# Mutations in a nanobody designed against a cyanovirin-N-like protein

The target was a cyanovirin-N-like protein from Dothideomycetes.

Target sequence: MSFSKSSHTIALSSDSFLSAKCRTCGGEWQDSSVRLNDFLGNEDGAFQLGDRDFSLTAKDAAIEQTEDCCVLKACLRKRDGSWQEASVELDAFISNQDGELCL

Starting nanobody, numbered sequentially along the chain: EVQLVESGGGLVQAGGSLRLSCAASGFSVSRALTTWYRQAPGKEREWVAAIFFNGVTNYADSVKGRFTISRDNSKNTVYLQMNSLKPEDTAVYYCNVIRRASGRGLEDYWGQGTQVTVSS

The two are predicted to dock like this:
Amino acid sequence: MSFSKSSHTIALSSDSFLSAKCRTCGGEWQDSSVRLNDFLGNEDGAFQLGDRDFSLTAKDAAIEQTEDCCVLKACLRKRDGSWQEASVELDAFISNQDGELCL
Amino acid sequence: EVQLVESGGGLVQAGGSLRLSCAASGFSVSRALTTWYRQAPGKEREWVAAIFFNGVTNYADSVKGRFTISRDNSKNTVYLQMNSLKPEDTAVYYCNVIRRASGRGLEDYWGQGTQVTVSS
């Protein structure tokens, strides 16, 4: 289940920590967080889903949320030293399981 | 206690196939992110493939179309099916798991590795 539809107060801190108040099965709200660097990398200026440490070669990381999606955007450094704007839809692989963000 | 045991490595001719297994105990692979990495002598560890909680998979470009990651929840095991193997696939392959610990953040576990050698 995608997390953004069952969570609020979604925030990014320290360039790579995603936090949210996630709804439990009992209808309560629970704080939960994940480190995006544990499962997102940078491959020549594009997010590499399943790799690590994207933020070490990134700048201007931010979350943009709509009713339907939660997108991480950042400028990622390419091998040639230039910067590439990149984005990835976090709901595609992050879920809320009983108030806890899961990968 | 959490344990990850890789198996299935060995010597294979170029063009051949192997299936690696990452058998888990102490937690359910159905509730974790499992990733395969590899490291050849003298090189940095390289990301290979990942399978997420919800079944989403992704692969390094160098293995796309040749390798398939999959999960068997009944055996609590994640597999890496490696087809059309090339000498440059020679490496020690490691299974990595990231899971949510109750009352804590994510925990990171590694197996001991299994050697894959592809001869020309």

All structures and binding outcomes described here were predicted by computation, and none came from an assay.

## Round 1: L33V+N58Q

L33V+N58Q sharply lowered predicted affinity. In the starting binder, Leu33 in CDR1 rested against target Leu103, while Asn58 in CDR2 touched target Leu49 and hydrogen-bonded to its backbone. The variant could not be placed reliably on the target. Shortening one side chain or lengthening the other may have spoiled these fits, but the effects could not be separated.

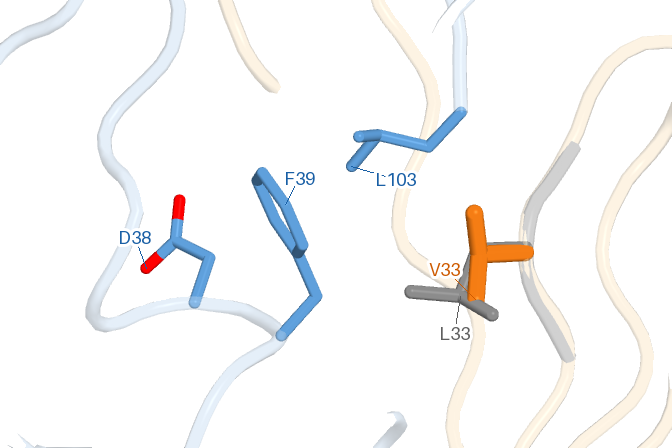
L33V, overlaid on the earlier pose, with the old side chain in gray, the new one in orange and target Asp38, Phe39 and Leu103 in blue. Each close-up shows one of several predicted models, with close polar atoms joined by dashes; only those that persist from model to model count as bonds in the text.

## Round 2: T35I+D108M

Carrying T35I+D108M, the binder was predicted to bind far worse than the working design, which was still the starting sequence. Thr35 in CDR1 had only grazed target Gly50, and Asp108 in CDR3 had formed a salt bridge with target Arg52. Both polar side chains became hydrophobic, but without a dependable model of the complex the cause of the decline remained unclear.

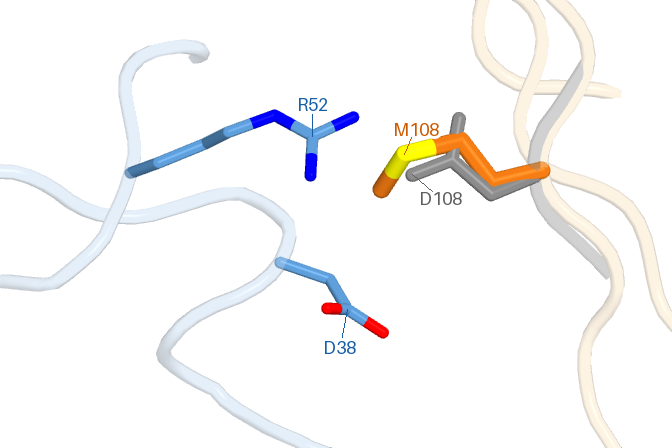
D108M, overlaid on the earlier pose, beside target Asp38 and Arg52.

## Round 3: L33F+F52Y

Introducing L33F+F52Y gave a large decline in computed binding. Binder Phe52 in CDR2 had occupied a hydrophobic patch formed by target Phe39, Leu49, Gly50, Phe93 and Leu103, the last of which also met binder Leu33. No trustworthy binding mode emerged. A hydroxyl may have been costly to bury in this patch, or the new ring at position 33 may have crowded it.

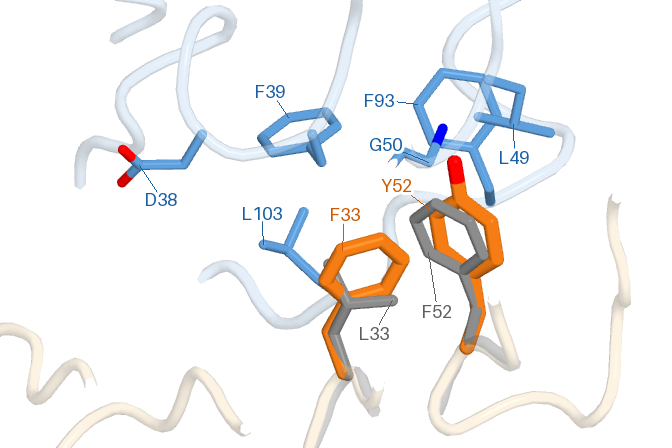
L33F+F52Y, overlaid on the earlier pose, among target Phe39, Leu49, Phe93 and Leu103.

## Round 4: D108R

D108R greatly raised predicted affinity, and the variant became the working design. The salt bridge to target Arg52 disappeared, as did the hydrogen bonds that binder Tyr37 and Asn96 had made to that residue. The new Arg108 instead hydrogen-bonded to the backbone of target Asp38, despite lying near the like charge of target Arg52. Arginine's reach to that backbone may have helped, although the contacts did not fully explain so large a gain.

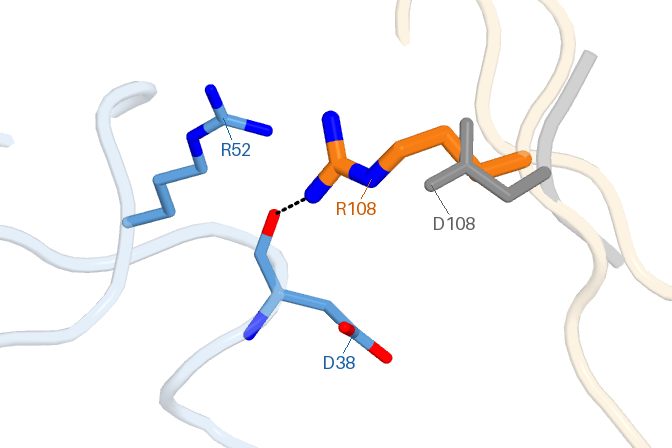
D108R with target Asp38 and Arg52.

## Round 5: F53I

With F53I, the binder was expected to bind less well than the working design. Phe53 in CDR2 had lain against target Gln97, Cys102 and Leu103. Isoleucine kept only the packing and main-chain hydrogen bond with target Leu103, and binder Leu33 lost contact with target Phe39. A side chain branched so close to the backbone may have fitted poorly beside the target's C-terminus.

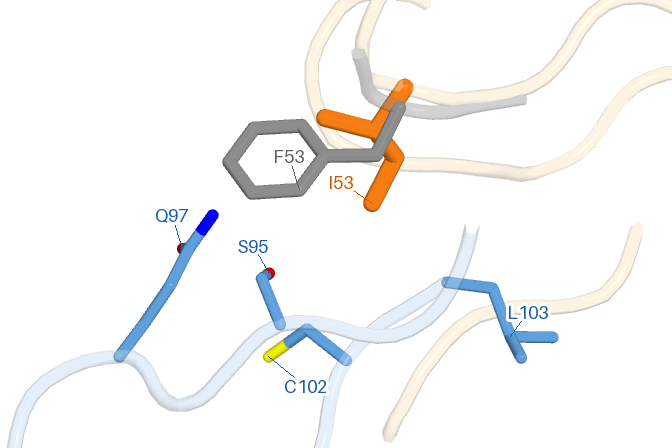
F53I with target Gln97, Cys102 and Leu103.

## Round 6: R100Q

Introducing R100Q weakened modelled binding. In the working design, Arg100 in CDR3 lay against target Glu100, formed a salt bridge with it, and hydrogen-bonded to the backbones of target Ser33 and Leu101. Glutamine retained the packing and the bond to target Leu101. Being shorter and neutral, it lost the other interactions, which probably accounted for the decline.

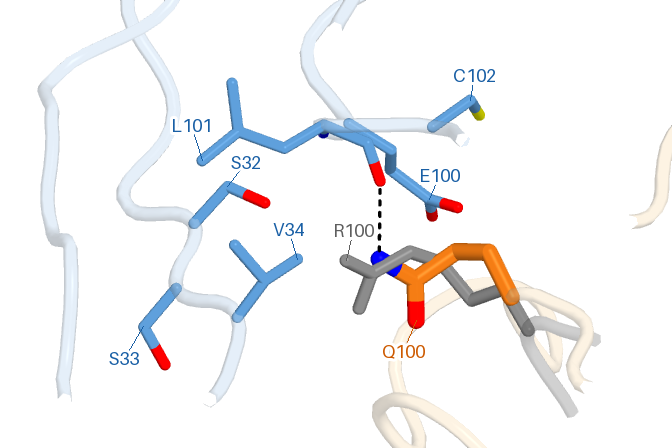
R100Q with target Ser33, Glu100 and Leu101.

## Round 7: R100N

R100N lowered predicted affinity by a wide margin. Asparagine preserved only the hydrogen bond to the backbone of target Leu101, giving up even the packing against target Glu100 that glutamine had kept. A new bond from the backbone of binder Gly103 to that glutamate did not compensate. The comparison suggested that both length and positive charge mattered here, and binder Arg100 was retained.

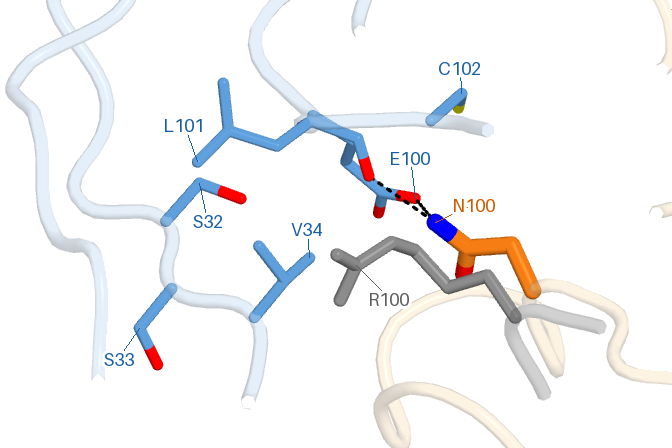
R100N with target Ser33, Glu100 and Leu101.

## Round 8: A50L+L106M

Carrying A50L+L106M, the binder was computed to bind much more weakly than the working design. Ala50 in CDR2 had sat against target Gly50, and Leu106 in CDR3 against target Val34 and Leu103. The variant's placement was uncertain. An alanine facing a glycine implies a close approach that leucine could obstruct, although a contribution from the methionine could not be excluded.

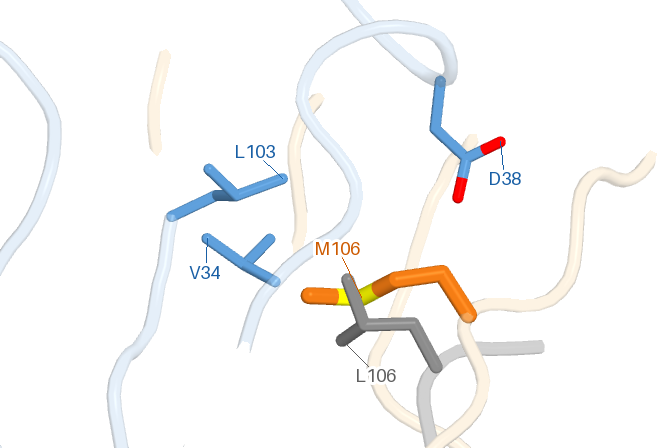
L106M with target Val34, Asp38 and Leu103.

## Round 9: F53S+G103R

Introducing F53S+G103R improved predicted binding, and both mutations were carried forward. Binder Ser53 gave up the aromatic packing but kept the main-chain hydrogen bond with target Leu103 and added a bond to that residue's backbone. In CDR3, Gly103 had scarcely reached target Glu100, whereas Arg103 lay against target Gln30. Either the added polar bond or the longer reach could have produced the gain.

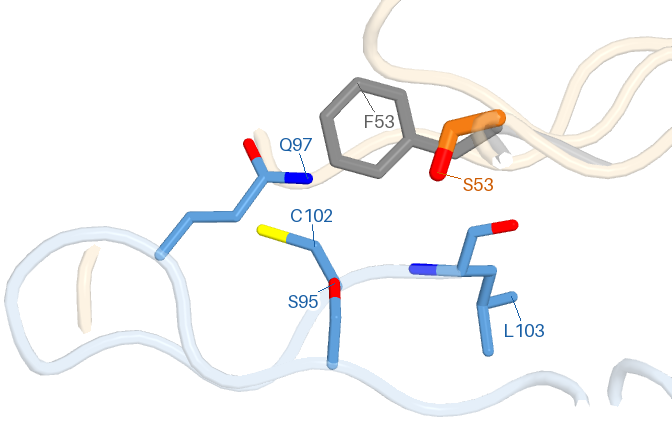
F53S with target Ser95, Gln97, Cys102 and Leu103.

## Round 10: L33M+S53V

L33M+S53V reduced computed affinity. Binder Met33 contacted target Phe39 and Leu103, as leucine had. Binder Val53 kept the main-chain bond with target Leu103 but replaced serine's additional hydrogen bond with nonpolar contact. Elsewhere, the backbone of binder Arg104 gained a bond to target Ser33. Loss of the hydroxyl was a plausible cause of the decline, but neither mutation was tested alone.

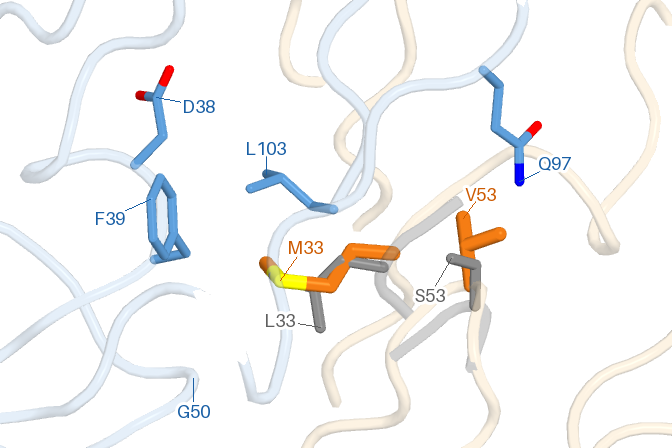
L33M+S53V with target Phe39, Gln97 and Leu103.

## Round 11: S53I+N54A

With S53I+N54A, predicted binding fell far below that of the working design. Binder Ile53 met target Cys102 and Leu103 and kept the main-chain bond, but lacked serine's hydroxyl. Binder Asn54 had hydrogen-bonded to the backbone of target Ala92, whereas alanine merely brushed target Leu103. Framework Trp110 also lost contact with target Arg52. Added hydrophobic contact apparently could not replace the polar bonds of these neighboring CDR2 residues.

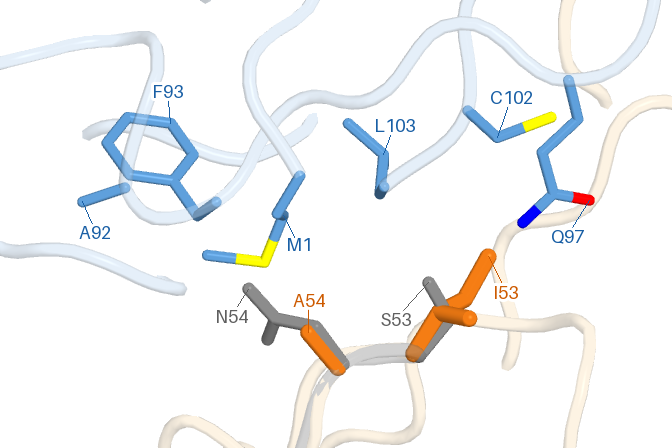
S53I+N54A with target Ala92, Cys102 and Leu103.

## Round 12: L106F+R108L

Introducing L106F+R108L led to a decline in modelled binding. Binder Phe106 covered the same target residues as leucine had, Val34 and Leu103. Binder Leu108 lost the hydrogen bond to the backbone of target Asp38 and made only marginal contact with target Arg52, which binder Trp110 no longer rested against. The contact changes pointed toward position 108, though they did not rule out an effect of the phenylalanine.

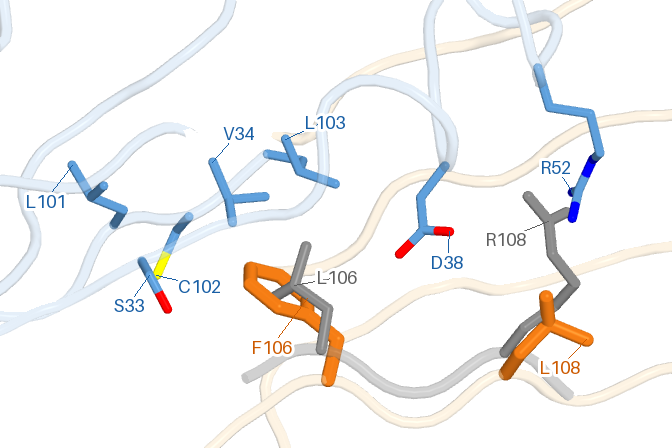
L106F+R108L with target Val34, Asp38, Arg52 and Leu103.

## Round 13: L33E+S53N

L33E+S53N caused a steep drop in predicted affinity, and the variant had no well-defined position on the target. Binder Leu33 had lain against target Phe39 and Leu103, nonpolar neighbors that would probably accommodate a carboxylate poorly. Asparagine may also have failed to reproduce the bond from binder Ser53 to the backbone of target Leu103.

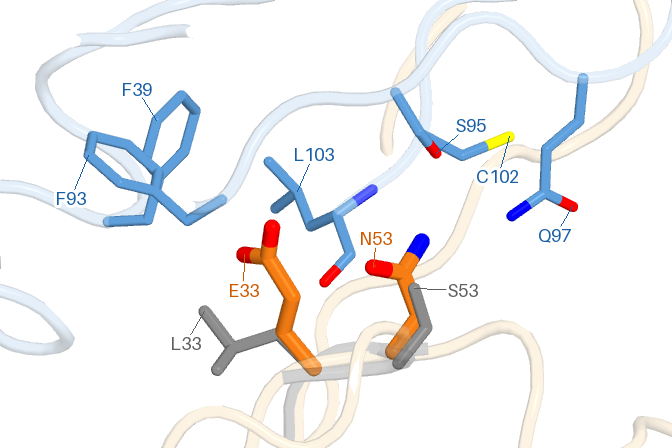
L33E+S53N, overlaid on the earlier pose, near target Phe39, Gln97 and Leu103.

## Round 14: S53F+R103H

Carrying S53F+R103H, the binder was expected to bind worse than the working design. The restored Phe53 touched target Ser95 and Leu103 and kept the main-chain bond, but serine's extra hydrogen bond was gone. Binder His103 lost arginine's contact with target Gln30 and only skimmed target Glu100. Because both positions again changed together, their individual contributions remained unresolved.

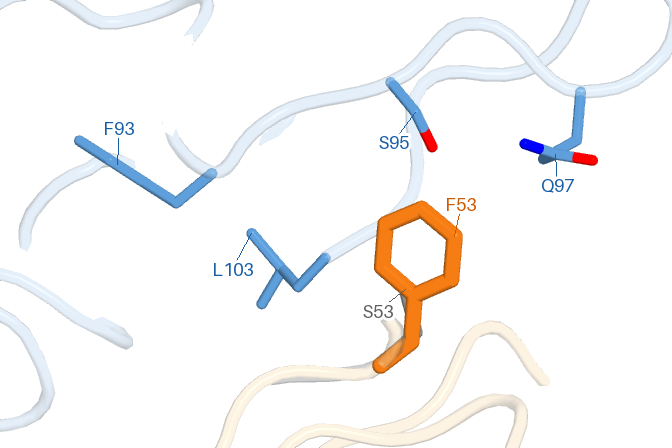
S53F with target Phe93, Ser95, Gln97 and Leu103.

## Round 15: S102N+L106S

Introducing S102N+L106S strengthened predicted binding, and the pair entered the working design. Neither new CDR3 side chain did much directly. Asn102 lightly touched target Glu100, where serine had made no steady contact, and Ser106 exchanged leucine's packing against target Val34 and Leu103 for a glancing contact with target Asp38.

The gains appeared nearby, where binder Arg103 formed a hydrogen bond to the backbone of target Asp31 and used its own backbone to bond with target Ser32 and Ser33. Meanwhile, binder Leu33 lost contact with target Leu103, and binder Arg100 lost a bond to target Ser32. The mutations may have acted indirectly, letting CDR3 settle along this target strand.

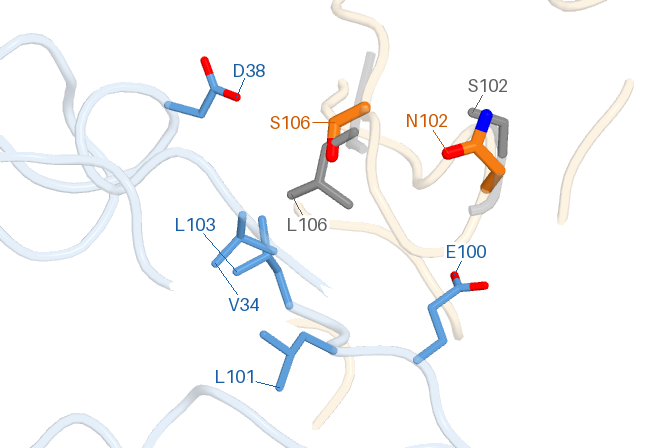
S102N+L106S with target Val34, Asp38, Glu100 and Leu103.

## Round 16: R108D

The reversion R108D lowered computed affinity. Aspartate restored the salt bridge with target Arg52 at the expense of the bond to the backbone of target Asp38. Binder Tyr37 switched from target Asp51 to Arg52, and binder Arg31 and Leu33 gained contacts with target Gln97 and Leu103, respectively. However, binder Arg100 lost its bonds to the backbones of target Ser33 and Leu101. As in round 4, bonding to the target's backbone appeared to be worth more than this charge pair.

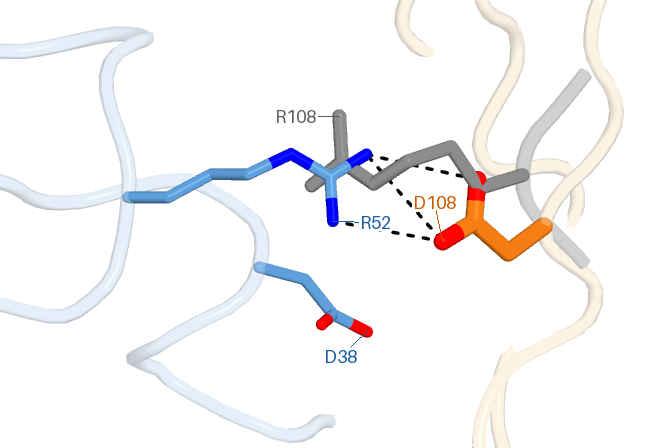
R108D with target Asp38 and Arg52.

## Round 17: A50Y

With A50Y, the binder was predicted to bind far more weakly than the working design, and no reliable complex was obtained. Binder Ala50 had fitted directly against target Gly50, probably leaving no room for an aromatic ring. This single mutation supported the steric explanation proposed for leucine in round 8.

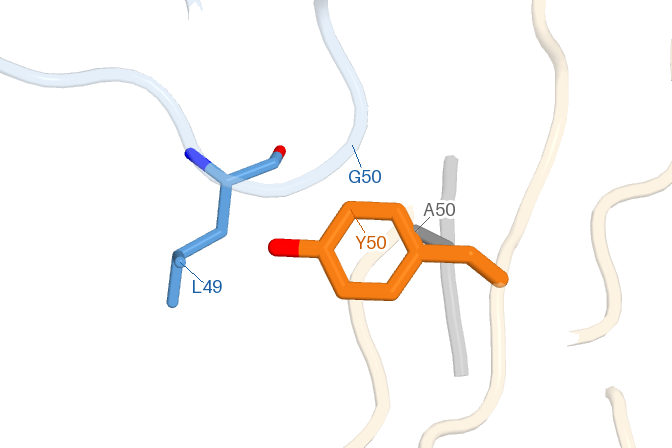
A50Y with target Leu49 and Gly50.

## Round 18: R100Y

Introducing R100Y produced a decline in predicted binding. Tyrosine found other partners, lying against target Val34 and Leu103 and hydrogen-bonding to target Asp38 and the backbone of target Arg35. Binder Leu33 regained contact with target Leu103, and binder Ser106 bonded to target Asp38.

In exchange, arginine's salt bridge with target Glu100 and its bonds to target Ser33 and Leu101 were lost, along with the contacts of binder Arg103 with target Gln30 and Asp31 and its bond to target Ser32. The new interactions seemed insufficient to replace that polar network.

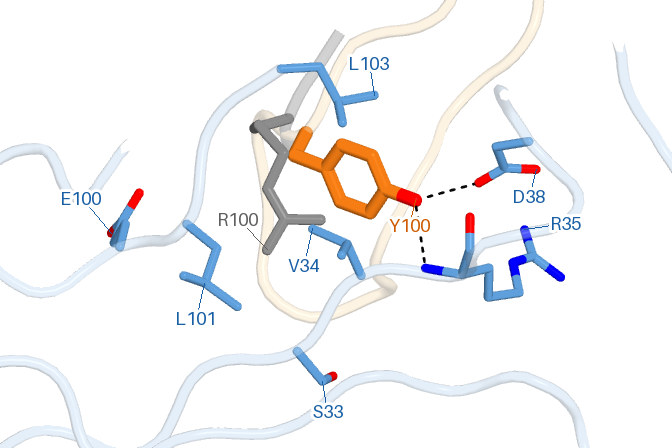
R100Y with target Val34, Arg35, Asp38, Glu100 and Leu103.

## Final design: F53S+S102N+G103R+L106S+D108R

The best design overall was the one obtained in round 15. It was predicted to bind far better than the starting nanobody, and its interface was modelled with confidence.

Final sequence: EVQLVESGGGLVQAGGSLRLSCAASGFSVSRALTTWYRQAPGKEREWVAAIFSNGVTNYADSVKGRFTISRDNSKNTVYLQMNSLKPEDTAVYYCNVIRRANRRGSERYWGQGTQVTVSS

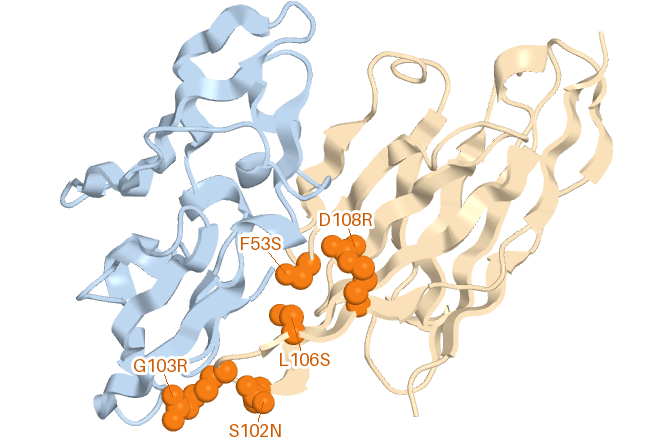
The final complex, with the target in pale blue, the binder in pale orange and the side chains that differ from the start as orange spheres.

## What the predictions favored

The predictions favored a closely fitted hydrophobic center. Binder Phe52 covered the patch around target Phe39, Leu49, Phe93 and Leu103, with nonpolar binder Leu33 beside it and the small binder Ala50 against target Gly50. Framework Tyr37, Trp47 and Trp110 contacted the target between Gln48 and Arg52, but were never varied.

Around this center, the favored side chains hydrogen-bonded to the target's backbone. In CDR2, Ser53, Asn54 and Asn58 reached target Leu103, Ala92 and Leu49, respectively. In CDR3, single mutations gave the clearest support for arginine at position 100, which also paired with target Glu100, and at position 108, which reached target Asp38. Binder Arg103 and Arg104 lined the target strand from Gln30 to Ser33, the latter forming a salt bridge with target Asp31. Binder Ser53, Asn102, Arg103 and Ser106 were supported only by paired mutations.

The predictions disfavored bulk at binder position 50, isoleucine at 53, the neutral replacements tried at 100, and aspartate at 108 despite its salt bridge. Every pair that altered binder Leu33, Phe52, Asn54 or Asn58 also weakened predicted binding, which argued, less directly, for preserving those residues.